A phenylalanine lies among isoleucines, leucines and valines on the strands of this target, the organic solvent tolerance-like N-terminal domain of a bacterial protein. The starting binder, 67 residues long, lays a helix across these side chains and pairs a strand with the target's backbone. All structures and changes in affinity here come from computation, with no laboratory measurement behind them.

Target sequence: MPLLIPGWAAEKKSLLSGRAGKGGASSAQPLRITSHQLEADHKNQVITFRGKVIARQGDLTIHADRARVFYEKKEAGNEVREIVAEGNVKIHQEDRVATGQKAIFFNGEQKIILTGEPRVWQGKDMVSGEKITVLLEEDKSLVEGGPDRRVEVILYPREEGGPKKGRP

Starting binder: QESESSESALAQLLARFRKIAADLELLIDFLEKNGITVVPPPDGEVEVIIDANDDGGATITIRIRKQ

A model of the two together, with the target as the first chain:
Amino acid sequence: MPLLIPGWAAEKKSLLSGRAGKGGASSAQPLRITSHQLEADHKNQVITFRGKVIARQGDLTIHADRARVFYEKKEAGNEVREIVAEGNVKIHQEDRVATGQKAIFFNGEQKIILTGEPRVWQGKDMVSGEKITVLLEEDKSLVEGGPDRRVEVILYPREEGGPKKGRP
Amino acid sequence: QESESSESALAQLLARFRKIAADLELLIDFLEKNGITVVPPPDGEVEVIIDANDDGGATITIRIRKQ
Repeated sequence: MPLLIPGWAAEKKSLLSGRAGKGGASSAQPLRITSHQLEADHKNQVITFRGKVIARQGDLTIHADRARVFYEKKEAGNEVREIVAEGNVKIHQEDRVATGQKAIFFNGEQKIILTGEPRVWQGKDMVSGEKITVLLEEDKSLVEGGPDRRVEVILYPREEGGPKKGRP
Repeated sequence: QESESSESALAQLLARFRKIAADLELLIDFLEKNGITVVPPPDGEVEVIIDANDDGGATITIRIRKQ
């Protein structure tokens, strides 16, 4: 099915773009995504950003070769089930960086899984393994090794008295 | 092992991914309502901006750049 839509005609910045909801005063932190292609497969309920995908929202930046958003139609509207980033994945926020070949956010379980040589930095400190699972509601993370890859933790001494700004 | 900062960072990260998911739901609704399935040609670039407002609506901008 060839599905050329008004978005095609919007070669210029902004003006012709389609809109959802009301045009109004924006809140901070819009989500901006660039890629070579965006494809929506409504039958299989997945949208795909493909090719040098960069997603930004505030100080959070996510890179991948492909990002797929799996969703489910419900009475109240479409609900995202999971977001899968694949290929040269990098997630960056301030001094925190996570890299791997695949990252999955499970919306219902509020869980993130990073695989494919996963590494997470905070400043100079680093953790790596075979699979890193973050159970976000429980404030827990699990780092697993595999047959050929042990868990590695690198911690650097702090000379400034270890600033503790992590509290909410 | 992990610092308390890492735990705060994880809670903050969850909030960020929840927001991203919510914004993507608005995009999905827009694409479905307008019958959009493919954007754009192979040698272009797509930029999607989802700017959710306080009223539960959003401004969605889809820009297509050649090269």

Mutations are always in the binder. Each candidate is built on the reference, the best design up to that point, and compared with it.

What does Q12D+G44L+E47R do to the starting design?

Prediction: It is expected to reduce affinity, so the start remains the reference. On the binder's first strand, E47 forms a salt bridge with target R32, whereas arginine keeps only the contact with target T34. Bringing a positive charge near R32 may be unfavorable. In the helix, Q12D trades a hydrogen bond to target R96 for one to Q93, and loop position 44 stays peripheral.

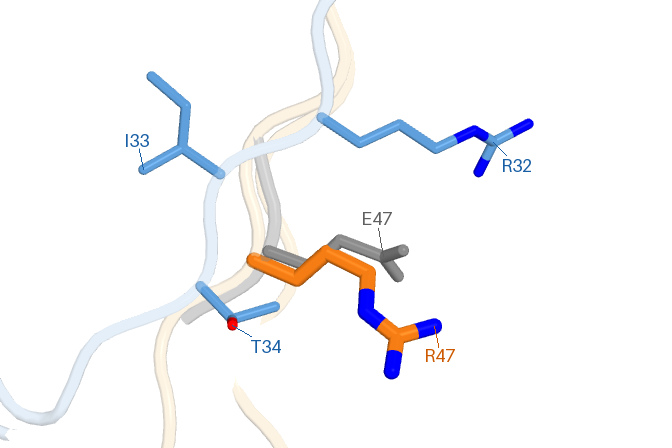
E47R beside target R32, I33 and T34, with the old side chain gray, the new one orange and target residues blue. These views use one predicted model apiece and draw its polar contacts as dashes; the description keeps to bonds found in a majority of the models.

How does T37V+V48L+D51N fare?

Prediction: Affinity is expected to fall, and the candidate is set aside. Binder L48 keeps its strand pairing with target I33 and reaches F49, while N51 gives up a hydrogen bond to target S26. The binder's loop also loses the backbone hydrogen bonds from positions 37 and 39 to target A40 and L38. That unpairing may outweigh the extra hydrophobic contact.

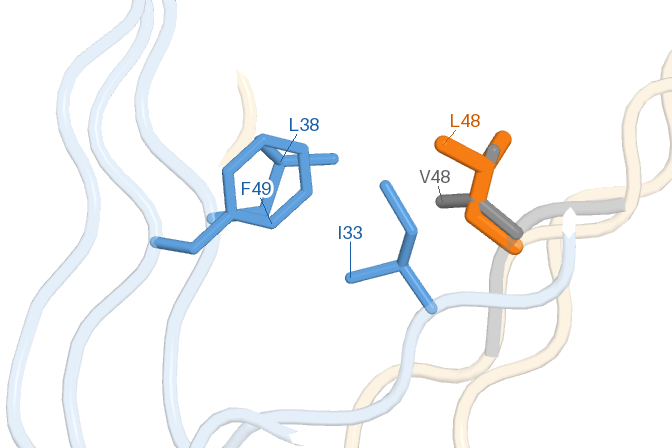
V48L with target I33, L38 and F49.

And L14V+F17M+P40D?

Prediction: This set is expected to enhance affinity, and it becomes the reference. In the helix, V14 leaves target F105 and E137 for I112 and V134, while flexible M17 covers the same target residues as the phenylalanine did: I62, F105 and I112. Binder L13 now reaches target I91, and D40 in the loop adds a hydrogen bond to target Q37 that proline cannot make. A closer helix fit and the new bond could both contribute.

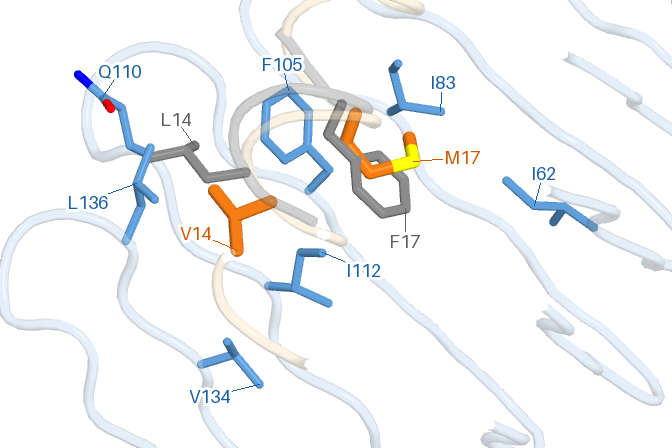
L14V and F17M among target I62, F105, I112, V134 and their neighbors.

What comes of L10I+A15N+P42Y?

Prediction: Little change in affinity is expected, and the reference stands. Isoleucine at helix position 10 keeps target V134 but loses V120, and binder V14 slips away from V134. Position 15 only grazes target L136, and loop position 42 has no lasting partner with either side chain. This end of the helix seems to tolerate a modest hydrophobic reshaping.

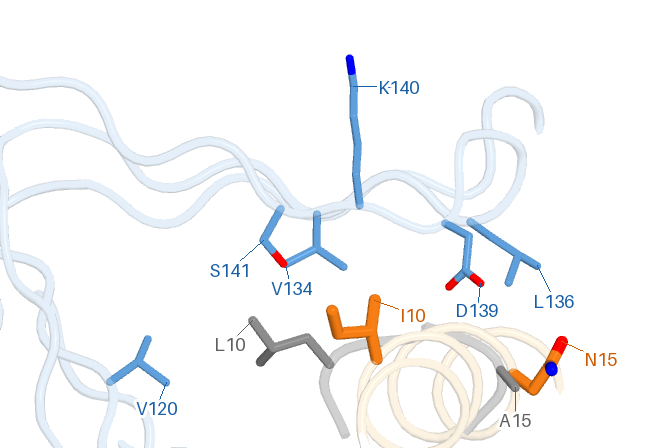
L10I and A15N near target V120, V134 and L136.

Does R16I+D51E+N53K make a difference?

Prediction: Affinity is expected to stay about level, so nothing is carried forward. Isoleucine at helix position 16 still meets target L60 but gives up the salt bridge with D59 and the hydrogen bond to the Q57 backbone. On the strand, positions 51 and 53 lose hydrogen bonds to target S26 and K22. Such polar contacts may be worth little because water competes for them.

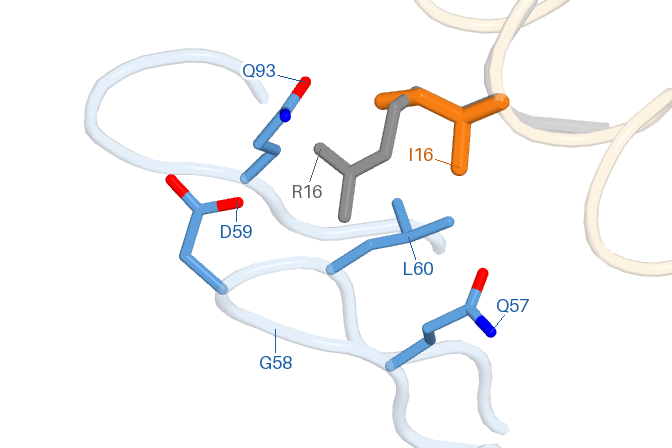
R16I beside target Q57, D59 and L60.

What happens with E7K+E25N+A52P?

Prediction: These mutations are expected to enhance affinity, making this the new reference. E7K removes a negative charge from the vicinity of target D139. Farther along the helix, N25 retains the hydrogen bond to the target V80 backbone and sits against N78 and E79 without repeating the latter's charge. The ring of P52 settles against target S27, A28 and Q29, and binder L26 gains contact with target A20 and G21. Less repulsion and better packing are both plausible causes.

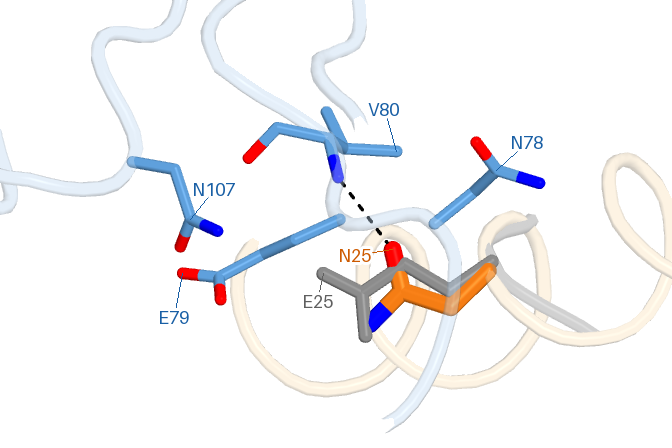
E25N with target N78, E79, V80 and N107.

Where does L24E+L26Q+E47D lead?

Prediction: It is expected to reduce affinity sharply and is dropped. The model cannot place this binder reliably, so only the old contacts offer clues. In the reference, helix residue L24 nestles among target L31, V69 and I83, and L26 lies against the target's alanine- and glycine-rich stretch from A20 to A25. Burying a carboxylate at position 24 is probably costly, though the other mutations may share the blame.

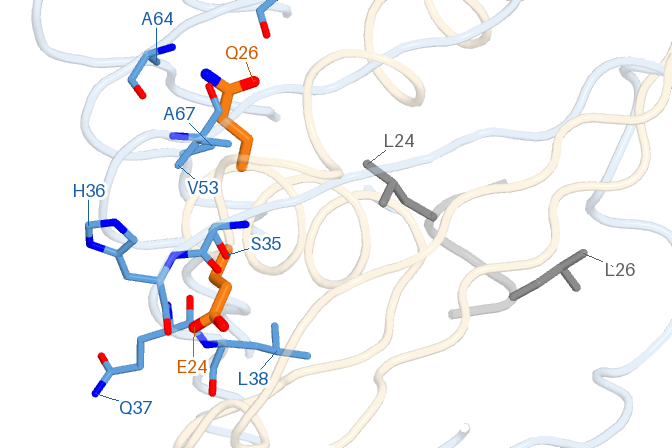
L24E and L26Q, with the candidate overlaid on the reference pose, near target residues including S35, L38, V53 and I62.

What is the effect of E4D+Q12P+I49T?

Prediction: No appreciable shift in affinity is expected, and the reference is kept. Threonine at strand position 49 largely loses the contact isoleucine makes with target R32. Near the start of the helix, P12 leans on target R96, and binder A9 gains a backbone hydrogen bond to the same residue. D4 remains at the fringe. Small gains and losses may be cancelling.

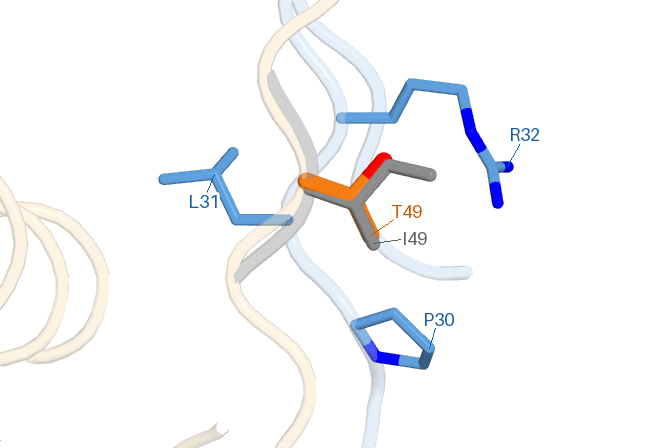
I49T next to target P30, L31 and R32.

How about A21V+D40E+E45K?

Prediction: The expected result is reduced affinity, so the mutations are not adopted. Valine at helix position 21 adds target F105 and N107 to the contact alanine has with V80. However, binder V14, M17 and R18 lose touch with target V134, I62 and F105, respectively, which suggests that the branched side chain nudges the helix out of place. E40 preserves the hydrogen bond to target Q37, and position 45 stays marginal.

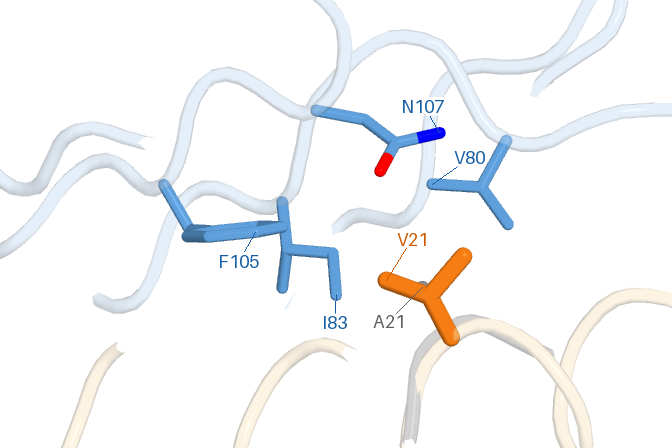
A21V among target V80, I83, F105 and N107.

Does E2R+E32D+I62L change anything?

Prediction: Affinity is expected to be much the same, leaving the reference in place. The shorter D32, at the end of the helix, keeps its salt bridge with target K73 but loses the hydrogen bond to N78. On the second strand, binder L62 pairs with target L15 and L16 as isoleucine does, which fits an interaction made through the backbone. Position 2 has no stable target partner.

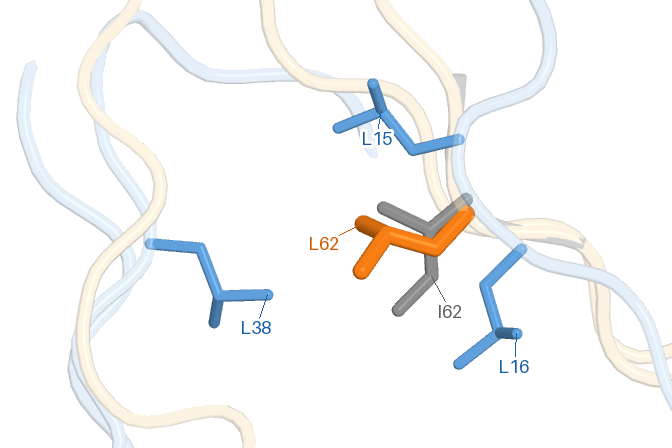
I62L beside target L15, L16 and L38.

What does V39L+P42K+I64L bring?

Prediction: It is expected to be roughly neutral for affinity and is not retained. In the loop, L39 keeps its backbone pairing with target L38 but loses L15, and K42 finds no partner. Binder L64 gains backbone hydrogen bonding with target S14, while binder I62 loses it with target L15. The second strand appears to exchange one pairing for another.

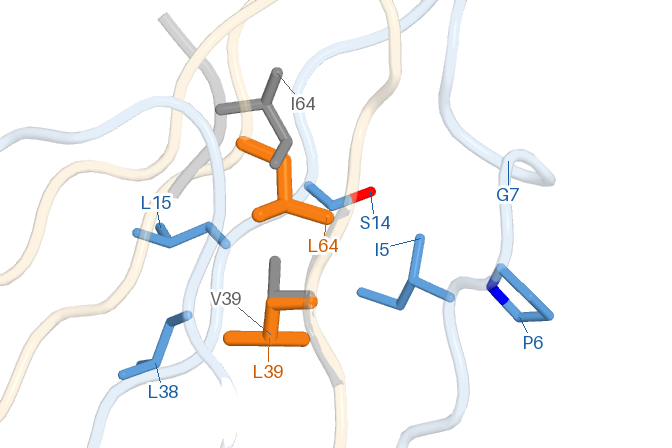
V39L and I64L near target S14, L15 and L38.

What follows from E32D+D40Y+D55A?

Prediction: Affinity is expected to drop, and the reference holds. Here D32 only brushes target H42, K73 and N78. In the binder's loops, Y40 still contacts target Q37 but without the hydrogen bond, and A55 cannot form the salt bridge with target R19. Since E32D is tolerated in an earlier candidate, the loop mutations or the accumulated polar losses are the likelier cause.

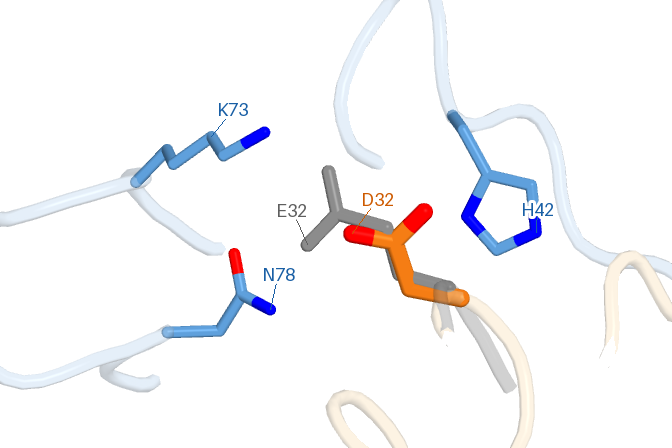
E32D with target H42, K73 and N78.

How does M17F+D23S+T61V compare?

Prediction: Comparable affinity is expected, so the reference is unchanged. The restored F17 covers target I62, F105 and I112 and also reaches I91. Helix residue S23 loses the hydrogen bond to target Q57, and strand residue V61 loses the one to target S17. Either large hydrophobic side chain seems to suit position 17, so methionine alone may not explain the gain predicted for L14V+F17M+P40D.

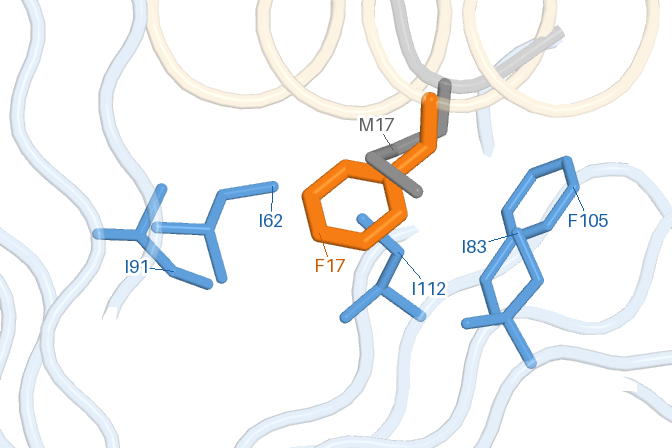
M17F among target I62, I83, I91, F105 and I112.

What about L24K+P41L+E45M?

Prediction: A large reduction in affinity is expected, and the candidate is discarded. No dependable bound structure emerges. Binder positions 41 and 45 have only glancing contacts in the reference, so suspicion falls on the lysine replacing L24 among target L31, V69 and I83. Together with the L24E candidate, this suggests that the pocket accepts neither charge, although neither mutation is tested alone.

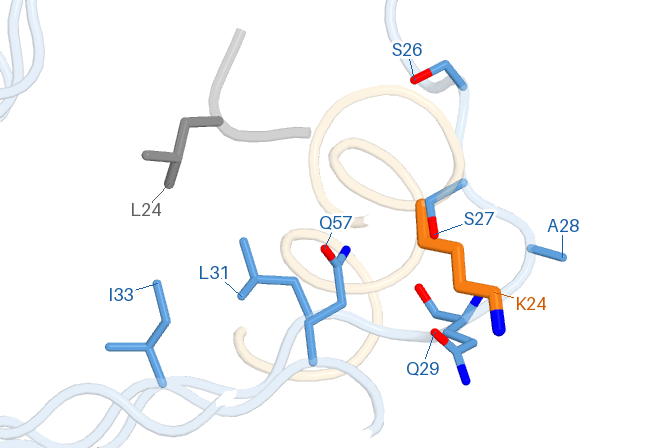
L24K, with the candidate overlaid on the reference pose, near target L31, I33 and Q57.

Does A9V+D29E+E47V alter the picture?

Prediction: The set is expected to leave affinity essentially unchanged and is not taken up. In the helix, V9 adds target Q122 to its contact with R96, and E29 exchanges hydrogen bonding with target N78 for a bond to the G21 backbone. V47 rests against target R32 and T34. Position 47 thus seems not to need a negative charge, and the trouble in the E47R candidate may be the positive charge or its companion mutations.

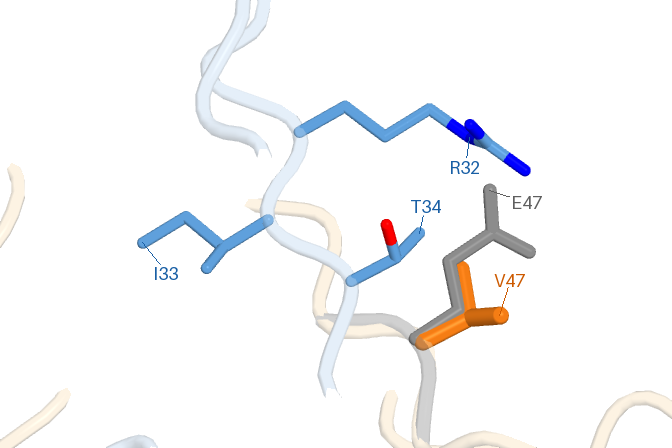
E47V beside target R32, I33 and T34.

What results from L10K+A21N+V39A?

Prediction: It is expected to reduce affinity, and the reference stays. The binder shifts on the target. K10 abandons target V120 and V134 for a hydrogen bond to the K140 backbone, and N21 leaves target V80 for F105 and a hydrogen bond to N107. Binder L13 loses target L60, I91 and I112, while A39 keeps its backbone pairing. The new polar bonds apparently fail to repay the lost hydrophobic packing.

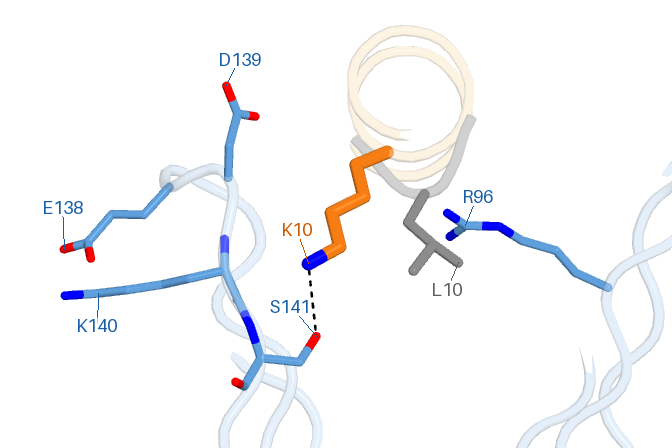
L10K near target D139, K140 and S141, with the reference binder overlaid on the new pose.

Which design comes out best overall?

It is the one carrying L14V+F17M+P40D and E7K+E25N+A52P. It is expected to enhance affinity greatly over the start, and its interface is modelled with confidence.

Final binder: QESESSKSALAQLVARMRKIAADLNLLIDFLEKNGITVVDPPDGEVEVIIDPNDDGGATITIRIRKQ

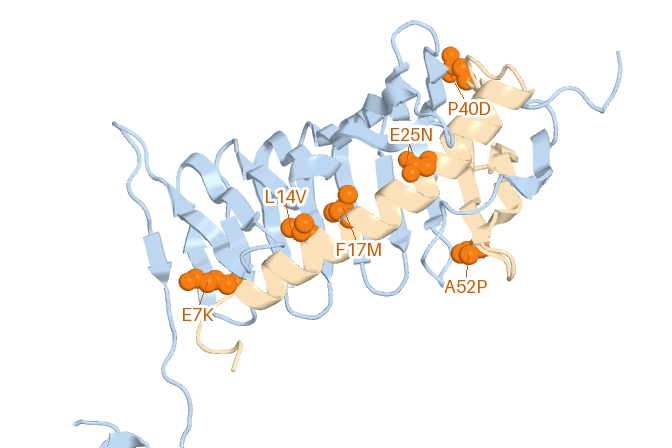
The final complex, with the target pale blue, the binder pale orange and the side chains that differ from the start as orange spheres.

What, then, does this target want from a binder?

The predictions favor a continuous hydrophobic helix face. Leucine at binder position 24 fills the pocket of target L31, V69 and I83, and methionine or phenylalanine at 17 covers target I62, F105 and I112. Aliphatic residues at 10, 13 and 14 extend that face toward target V134, with a small alanine at 21 against target V80. Backbone pairing holds the rest, through binder positions 37 and 39, the first strand at 46, 48 and 50, and the second strand from 56 to 62.

Around this core, the favored design has aspartate at 40 for target Q37, proline at 52, and no negative charge at 7 or 25, though each benefit is inferred from combined mutations. Several polar contacts, including those of binder R16, D23 and D51, look replaceable. The predictions argue most strongly against charge at 24. They also disfavor candidates with lysine at 10, larger residues at 21, arginine at 47, or a loop that loses its pairing with the target's backbone.